# Shaping a minibinder for a glyoxalase-like protein

Our target is a glyoxalase-like domain-containing protein from Bacillota.

Target sequence: MFRLDHLVINIDKKYQKDKDIIDKIINSGFKYEPSWGKGTKGFKVSNIWIGNEYFEMVNILKSNGGGWLKPWVDLYNEGHRGLICLMLDVEDIEQVYEKLRKKNINITKPEDLKFKWCFNLLTRTMPWKNSYIPFFKKIPLQIGFQQMKDEKARDFMNQYMVPNSRENGISGIRKVVIEGDFVDEDFKLIEDVFEEYITDKNLLTIKLNSEQNIEFKKSDKYNVHIYTNCENYNFINKTISIENVSLINNKF

Starting binder: MRKLTSAEQYELETYEEMKPKAMGVHEMLSEKYGLDEEEREELLPLVMDELDAGVHIYLYGFHQ

Structure prediction before any mutation:
């Protein structure tokens, strides 16, 4: 069983620095404070926490990316802005890895994330492992898998995700619609990953769990529509765009 | 003293875990470059800035 944990988005610096743009995000009901998202050594992250899910928005400050994931830095340097990864929370990343390798999918070995700090003389290991399948053929998007090391790591994330948009009645990400130039090989890859799907010629629908769905739709243009669960009448139906991603507050 | 929130408690615990390692770097650099007392004192706030940055990257920024 997969859960959508977060989405990784390459963004222009304006989404972190332009007050009018930041205010539009806030006025749509999201808790967004880009000034506390630390940027060091060639990148700056600023997250929007939405219940147990979030957007991880990244601005690359130097061409080497300062230790950020190389393929994502390369996409940014090539000029790609928008959604680059769907990150799925999994209970057993080694099982996911072995299952997909048996299907001849080029998935990376599950590895701890590490970062350097203190004049690059020290290394700290994050309490989770990540693994990634290849990017889609014509769309700069890939699926990643993340396993929290243990219950302490999950408790850390649950307490860390503040300020959170649930405070304004926006309680989670429920539906993701991805439109793009998917080829048949991309649909085959998605089918191999999720095993339970509903397919039409141009639409592939995945029920991740009882609360989350993903749709992959063949289209000439790469656009993403994200539907939150929102019970606050002040914010229902508010829509905001961040690069190619539309965030839409919906009452489910 | 007021009771810390869970987030404040995690930040404190992370800081307490990382601080001894940063202070080890301060001592290592001081010995490597033969720093006198005044130079060691000038280095300390730079090390503490790096500690603060590292704590914040761990807590807020390096998820992928």
């Amino acid at each position: 069983m997969f859960r959508l944990d977060h989405l990784v988005i390459n963004i222009d610096k304006k989404y972190q620095k332009d007050k009018d743009i930041i205010d539009k995000i806030i006025n749509s009901g999201f808790k967004y404070e880009p000034s506390w998202g630390k940027g060091t050594k060639g990148f700056k992250v600023s997250n929007i926490w939405i219940g147990n899910e979030y957007f991880e928005m990244v601005n690359i400050l130097k061409s080497n990316g300062g230790g950020w994931l190389k393929p994502w830095v390369d996409l940014y340097n090539e000029g790609h802005r928008g959604l680059i990864c769907l990150m799925l929370d999994v209970e057993d990343i080694e099982q996911v890895y072995e299952k997909l390798r048996k299907k001849n999918i080029n998935i990376t070995k599950p590895e701890d994330l590490k970062f350097k700090w203190c004049f690059n003389l020290l290394t700290r290991t994050m309490p989770w492992k990540n693994s990634y399948i290849p990017f889609f053929k014509k769309i700069p998007l890939q699926i990643g898998f993340q396993q929290m090391k243990d219950e302490k790591a999950r408790d850390f994330m649950n307490q860390y995700m503040v300020p959170n948009s649930r405070e304004n009645g926006i309680s989670g990400i429920r539906k993701v619609v991805i439109e793009g130039d998917f080829v048949d090989e991309d649909f085959k890859l998605i089918e191999d990953v999720f095993e339970e799907y509903i397919t039409d010629k141009n639409l592939l629908t995945i029920k991740l769990n009882s609360e989350q769905n993903i749709e992959f739709k063949k289209s000439d243009k790469y656009n993403v529509h994200i539907y939150t669960n929102c019970e606050n009448y002040n914010f229902i139906n508010k829509t905001i765009s961040i690069e190619n991603v539309s965030l839409i507050n919906n009452k489910f | 003293m007021r009771k810390l929130t869970s987030a404040e408690q995690y930040e404190l615990e992370t800081y307490e875990e990382m601080k001894p390692k940063a202070m080890g770097v301060h001592e290592m650099l001081s010995e490597k470059y033969g720093l006198d007392e005044e130079e060691r004192e000038e280095l300390l706030p730079l090390v503490m800035d790096e500690l603060d940055a590292g704590v914040h990257i761990y807590l807020y920024g390096f998820h992928q």

Every structure and binding effect here is a prediction rather than a measurement, and may be mistaken.

## 1. Position 56

We begin with H to R at position 56, in the binder's second helix, and it is predicted to leave binding about the same. Histidine rests against the target's K38, while arginine puts a positive charge beside that lysine, apparently at little cost. The starting design remains the current lead.

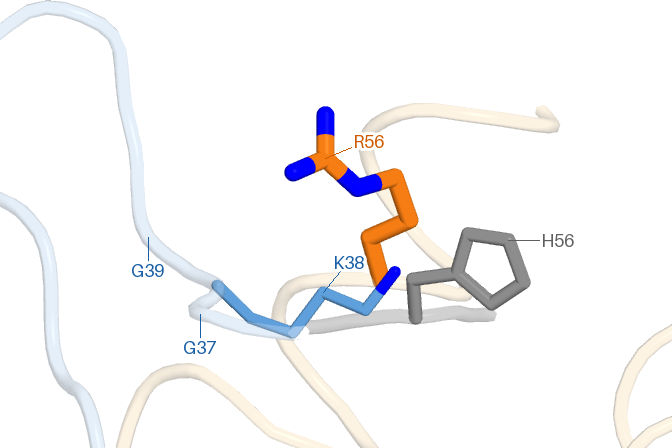
H to R at position 56 near target G37, K38 and G39, with the old side chain gray, the new one orange and target residues blue. Here and below, any dashes link polar atoms that lie close in one sampled model; a bond that most other predictions lack is treated as absent in the text.

## 2. Positions 50 and 62

With E to D at position 50 and F to I at position 62, the modelled interaction gets much weaker. The shorter acid loses a hydrogen bond to the backbone of target F119. In the binder's tail, isoleucine keeps target L113, F115 and M126 but gives up F43, W68 and K114. Either loss could matter, and we keep neither mutation.

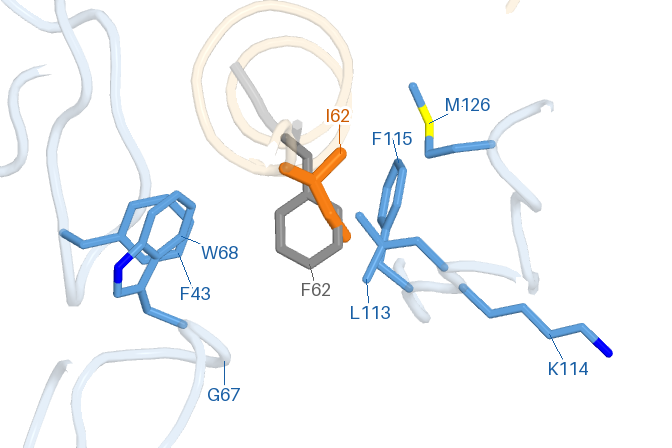
F to I at position 62, with target F43, W68, F115 and M126.

## 3. Positions 17 and 58

Next come E to H at position 17 and Y to H at position 58, together predicted to diminish binding. The first helix loses its salt bridge to target R124. Binder H58 hydrogen-bonds to that arginine, but the smaller ring no longer reaches target F115, P127 or F156. The new bond seems poor compensation, so the current lead stands.

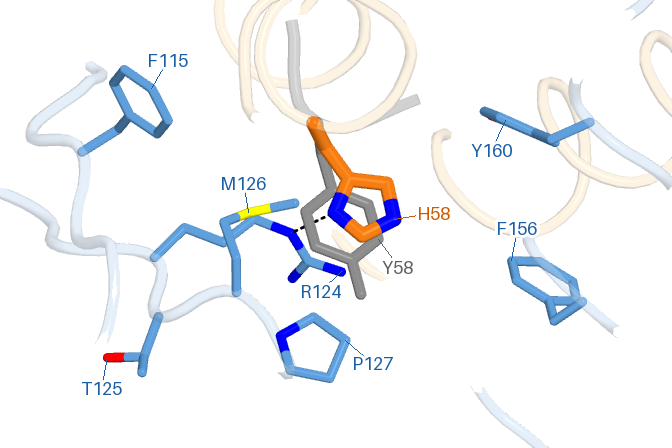
Y to H at position 58, with target F115, R124, M126 and F156.

## 4. Positions 17, 50 and 58

This variant combines E to D at positions 17 and 50 with Y to D at position 58, and is strongly disfavored by the calculation. No reliable pose emerges, so we cannot read new contacts. Plausibly, the shortened acids struggle to reach target R124 and F119, while a charge suits the tyrosine's largely nonpolar site poorly. We discard it.

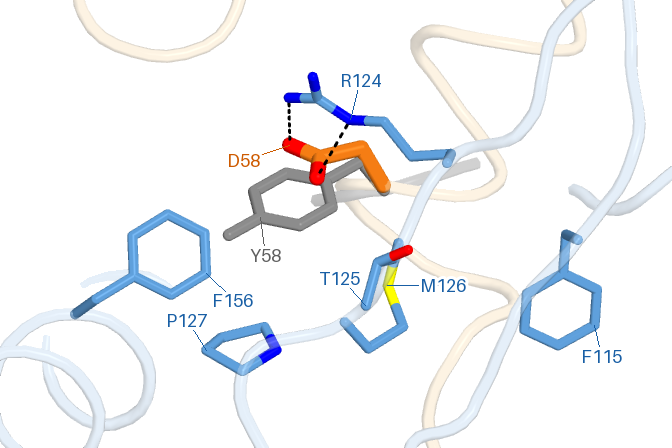
Y to D at position 58, with target F115, R124, M126 and P127.

## 5. Positions 10, 61 and 62

Y to K at position 10, G to A at position 61 and F to H at position 62 are predicted to be very damaging. Binder K10 hydrogen-bonds to target Q159 but leaves F156, and the residue at 61 makes only glancing contact before and after. Binder H62 abandons the phenylalanine's site for target Y54, W128 and M157, previously the partners of binder H63. This suggests that the tail has slipped out of register. None of these mutations stays.

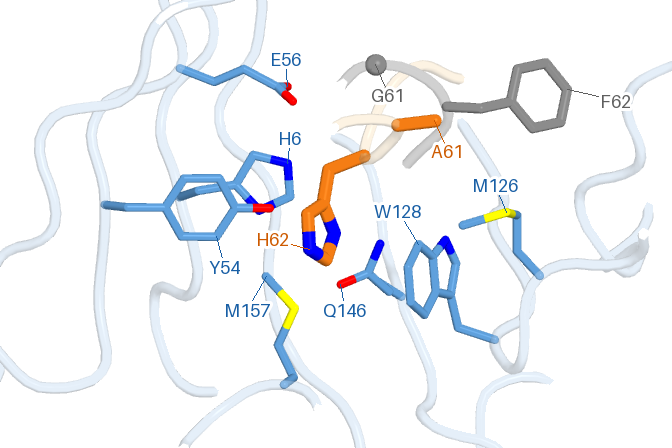
F to H at position 62 and G to A at position 61, the old binder overlaid on the new pose, with target Y54, W128 and M157.

## 6. Position 63

A single mutation, H to R at position 63, is predicted to boost binding. Like histidine, arginine lies against target Y54, W128 and M157. It adds packing on Q146 and M148, hydrogen bonds to Y54 and Q146, and a salt bridge with D5. Its length probably helps it reach more of this mixed polar and nonpolar pocket. This variant becomes the current lead.

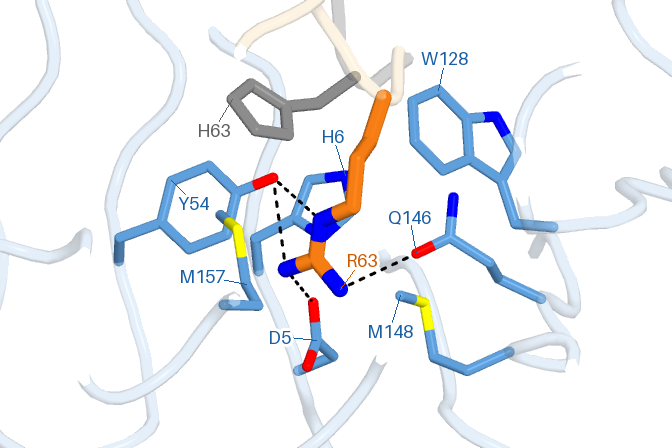
H to R at position 63, with target D5, Y54, W128 and Q146.

## 7. Positions 32, 57 and 62

Now take K to E at position 32, I to Q at position 57 and F to L at position 62: the variant is predicted to bind more weakly. Position 32 has no lasting target contact either way, and position 57 stays on target F115. Leucine keeps target F43 but trades K38, G39, V45 and W68 for L113, F115 and M126. Losing the ring is a plausible cause, though it is not tested alone. The current lead is unchanged.

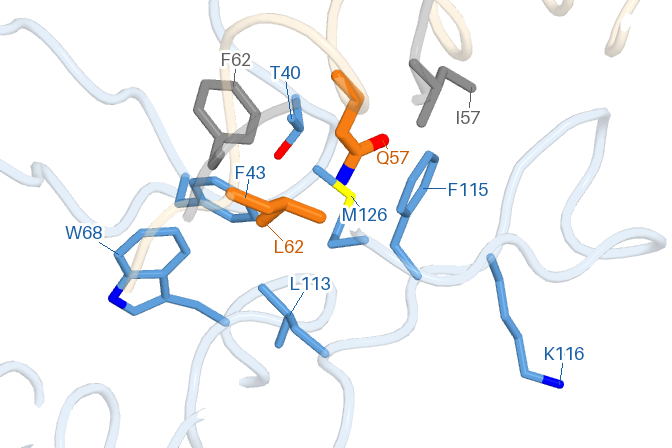
F to L at position 62 and I to Q at position 57, with target F43, W68 and F115.

## 8. Positions 59 and 62

The calculation disfavors L to V at position 59 paired with F to M at position 62. Valine loses the leucine's contact with target F156. Methionine touches target W68 and F115 but misses F43 and V45, perhaps because a flexible chain replaces a flat ring poorly. We leave both behind.

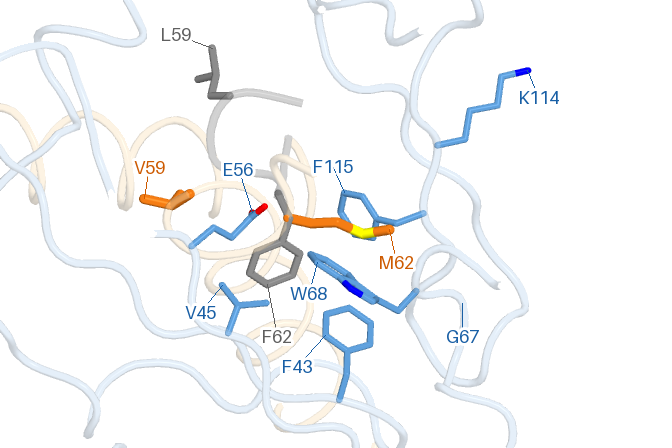
F to M at position 62 and L to V at position 59, with target F43, V45, W68 and F115.

## 9. Positions 21, 57 and 64

K to E at position 21, I to Q at position 57 and Q to F at position 64 are predicted to be advantageous. Binder E21 still lies on target W117 and now forms a salt bridge with R124. Position 57 stays on target F115, while phenylalanine at the binder's tip adds L69 and L113 to the contacts with W68 and W72.

Charge pairing and nonpolar packing may both help, even though binder R63 loses its links to target D5 and Y54. All three mutations enter the current lead.

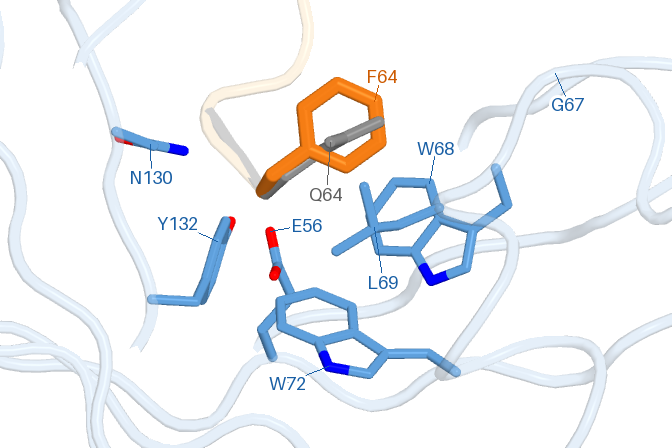
Q to F at position 64, with target W68, L69 and W72.

## 10. Position 57

On its own, Q to L at position 57 makes the modelled interaction much weaker. Both side chains touch target F115, and the only loss noted is elsewhere, between binder E11 and target F156. The contacts do not explain so large an effect. We keep glutamine.

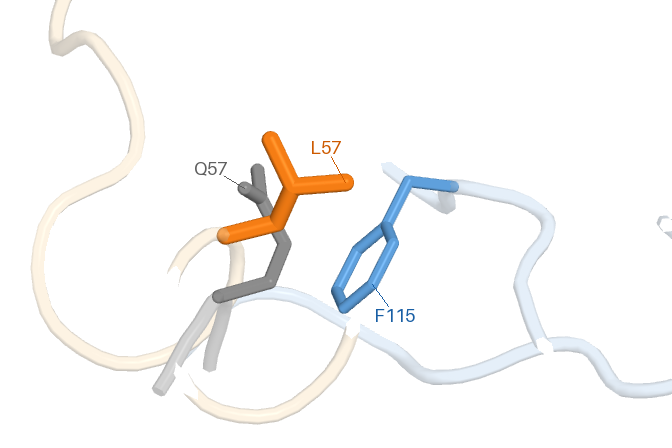
Q to L at position 57, with target F115.

## 11. Positions 17 and 58

E to R at position 17 with Y to I at position 58 is predicted to diminish binding sharply. The salt bridge to target R124 becomes a meeting of like charges, and isoleucine loses the tyrosine's contacts with target T125 and P127. The whole pose shifts, with binder A7 and Y10 losing partners. Repulsion and reduced packing may share the blame, and the current lead holds.

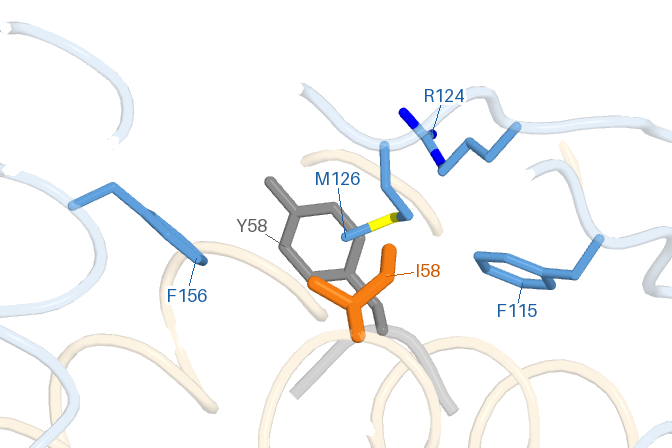
Y to I at position 58, the old binder overlaid on the new pose, with target F115, R124 and M126.

## 12. Position 63

Reversing an earlier step, R to H at position 63, is strongly disfavored by the calculation. Histidine keeps target W128 and M157 but loses Y160, and binder E11 comes off target F156. Arginine has no salt bridge in the current lead, so its reach may matter more than that pairing. It stays.

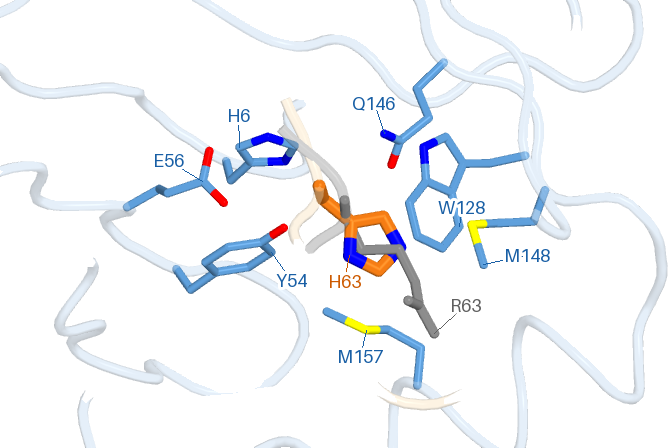
R to H at position 63, with target Y54, W128 and M157.

## 13. Positions 51, 54 and 63

With L to F at position 51, G to A at position 54 and R to K at position 63, the binder is predicted to bind more weakly. Position 51 remains on target W117, and alanine presses on F115 and W117, which glycine only grazes. Lysine loses target Y160 but gains several contacts, including a salt bridge with D5. These gains leave the decline unexplained, and we carry nothing forward.

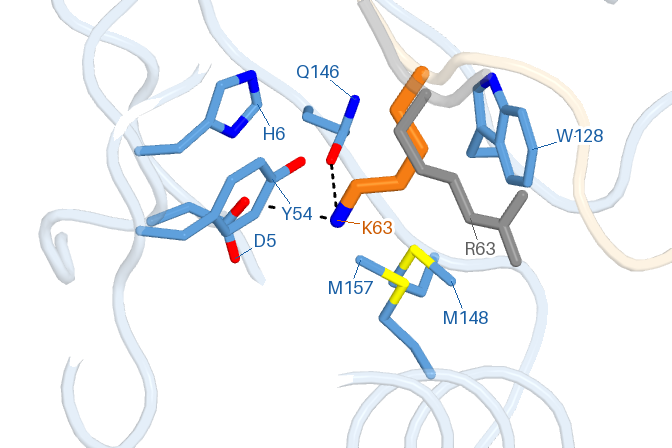
R to K at position 63, with target D5, Y54, W128 and Q146.

## 14. Positions 57, 59 and 64

Q to H at position 57, L to K at position 59 and F to I at position 64 are predicted to be highly damaging. Histidine stays on target F115, and lysine keeps F156 while hydrogen-bonding to Y160. Isoleucine retains target W68 and W72 but loses L69 and L113. Binder A7, E11 and Y60 all leave target F156, which may contribute. The current lead stays in place.

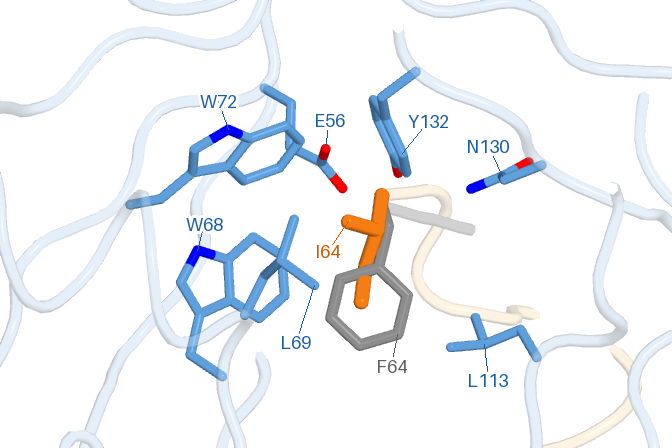
F to I at position 64, with target W68, L69, W72 and L113.

## 15. Positions 29 and 64

For L to V at position 29 and F to V at position 64, the modelled interaction gets stronger. Binder V29 withdraws from target F119 and only brushes L121. Binder V64 gives up target L113 but keeps W68, L69 and W72, and its backbone hydrogen-bonds to N130 and Q146 instead of H6. A smaller side chain may let the tip settle better, though we cannot separate the two mutations. Both are kept.

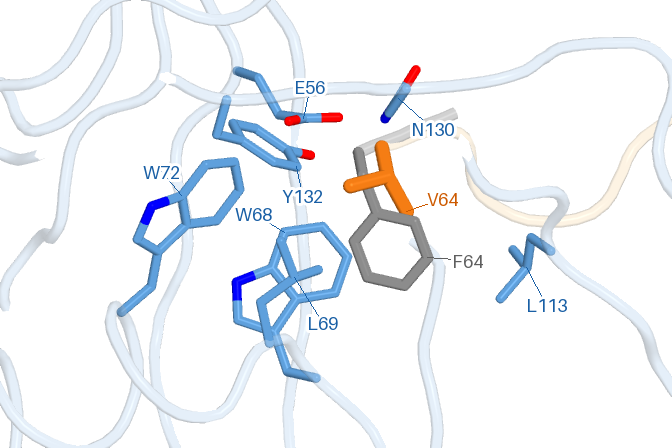
F to V at position 64, with target W68, L69, W72 and N130.

## What this target wants

That last variant is the best overall, predicted to bind far more tightly than the start, with a confidently modelled interface. Its new residues are E21, V29, Q57, R63 and V64.

Final binder: MRKLTSAEQYELETYEEMKPEAMGVHEMVSEKYGLDEEEREELLPLVMDELDAGVHQYLYGFRV

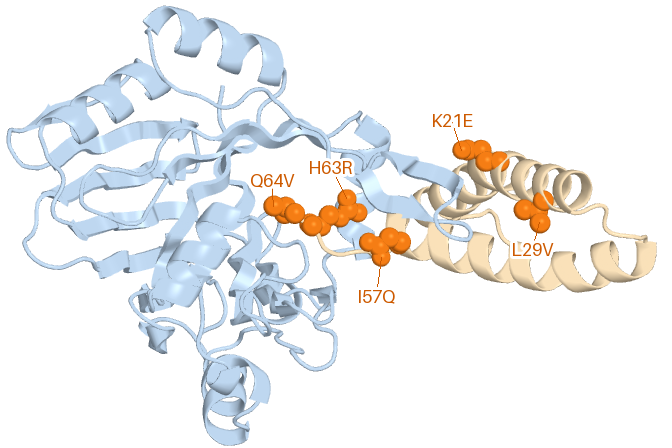
The final complex, target pale blue and binder pale orange, with side chains that differ from the start as orange spheres.

Along the binder's helices, the predictions favor glutamates at 17 and 21 facing target R124, and at 50 reaching the backbone of F119. Nonpolar side chains at 18, 22, 25, 47 and 51 cover the target's stretch from W117 to L122, while binder Y10 and L59 lie on target F156.

Toward the tail, they favor aromatic rings at 58, against target F115 and M126, and at 62, against target F43 and W68. Position 64 suits a nonpolar residue, such as valine, beside target W68, L69 and W72. The clearest evidence, from single mutations, supports arginine over histidine at 63 and glutamine over leucine at 57.

The predictions argue against shortening the acids at 17 and 50, putting a positive charge at 17, or replacing the rings at 58 and 62, although those mutations are only tested in combination.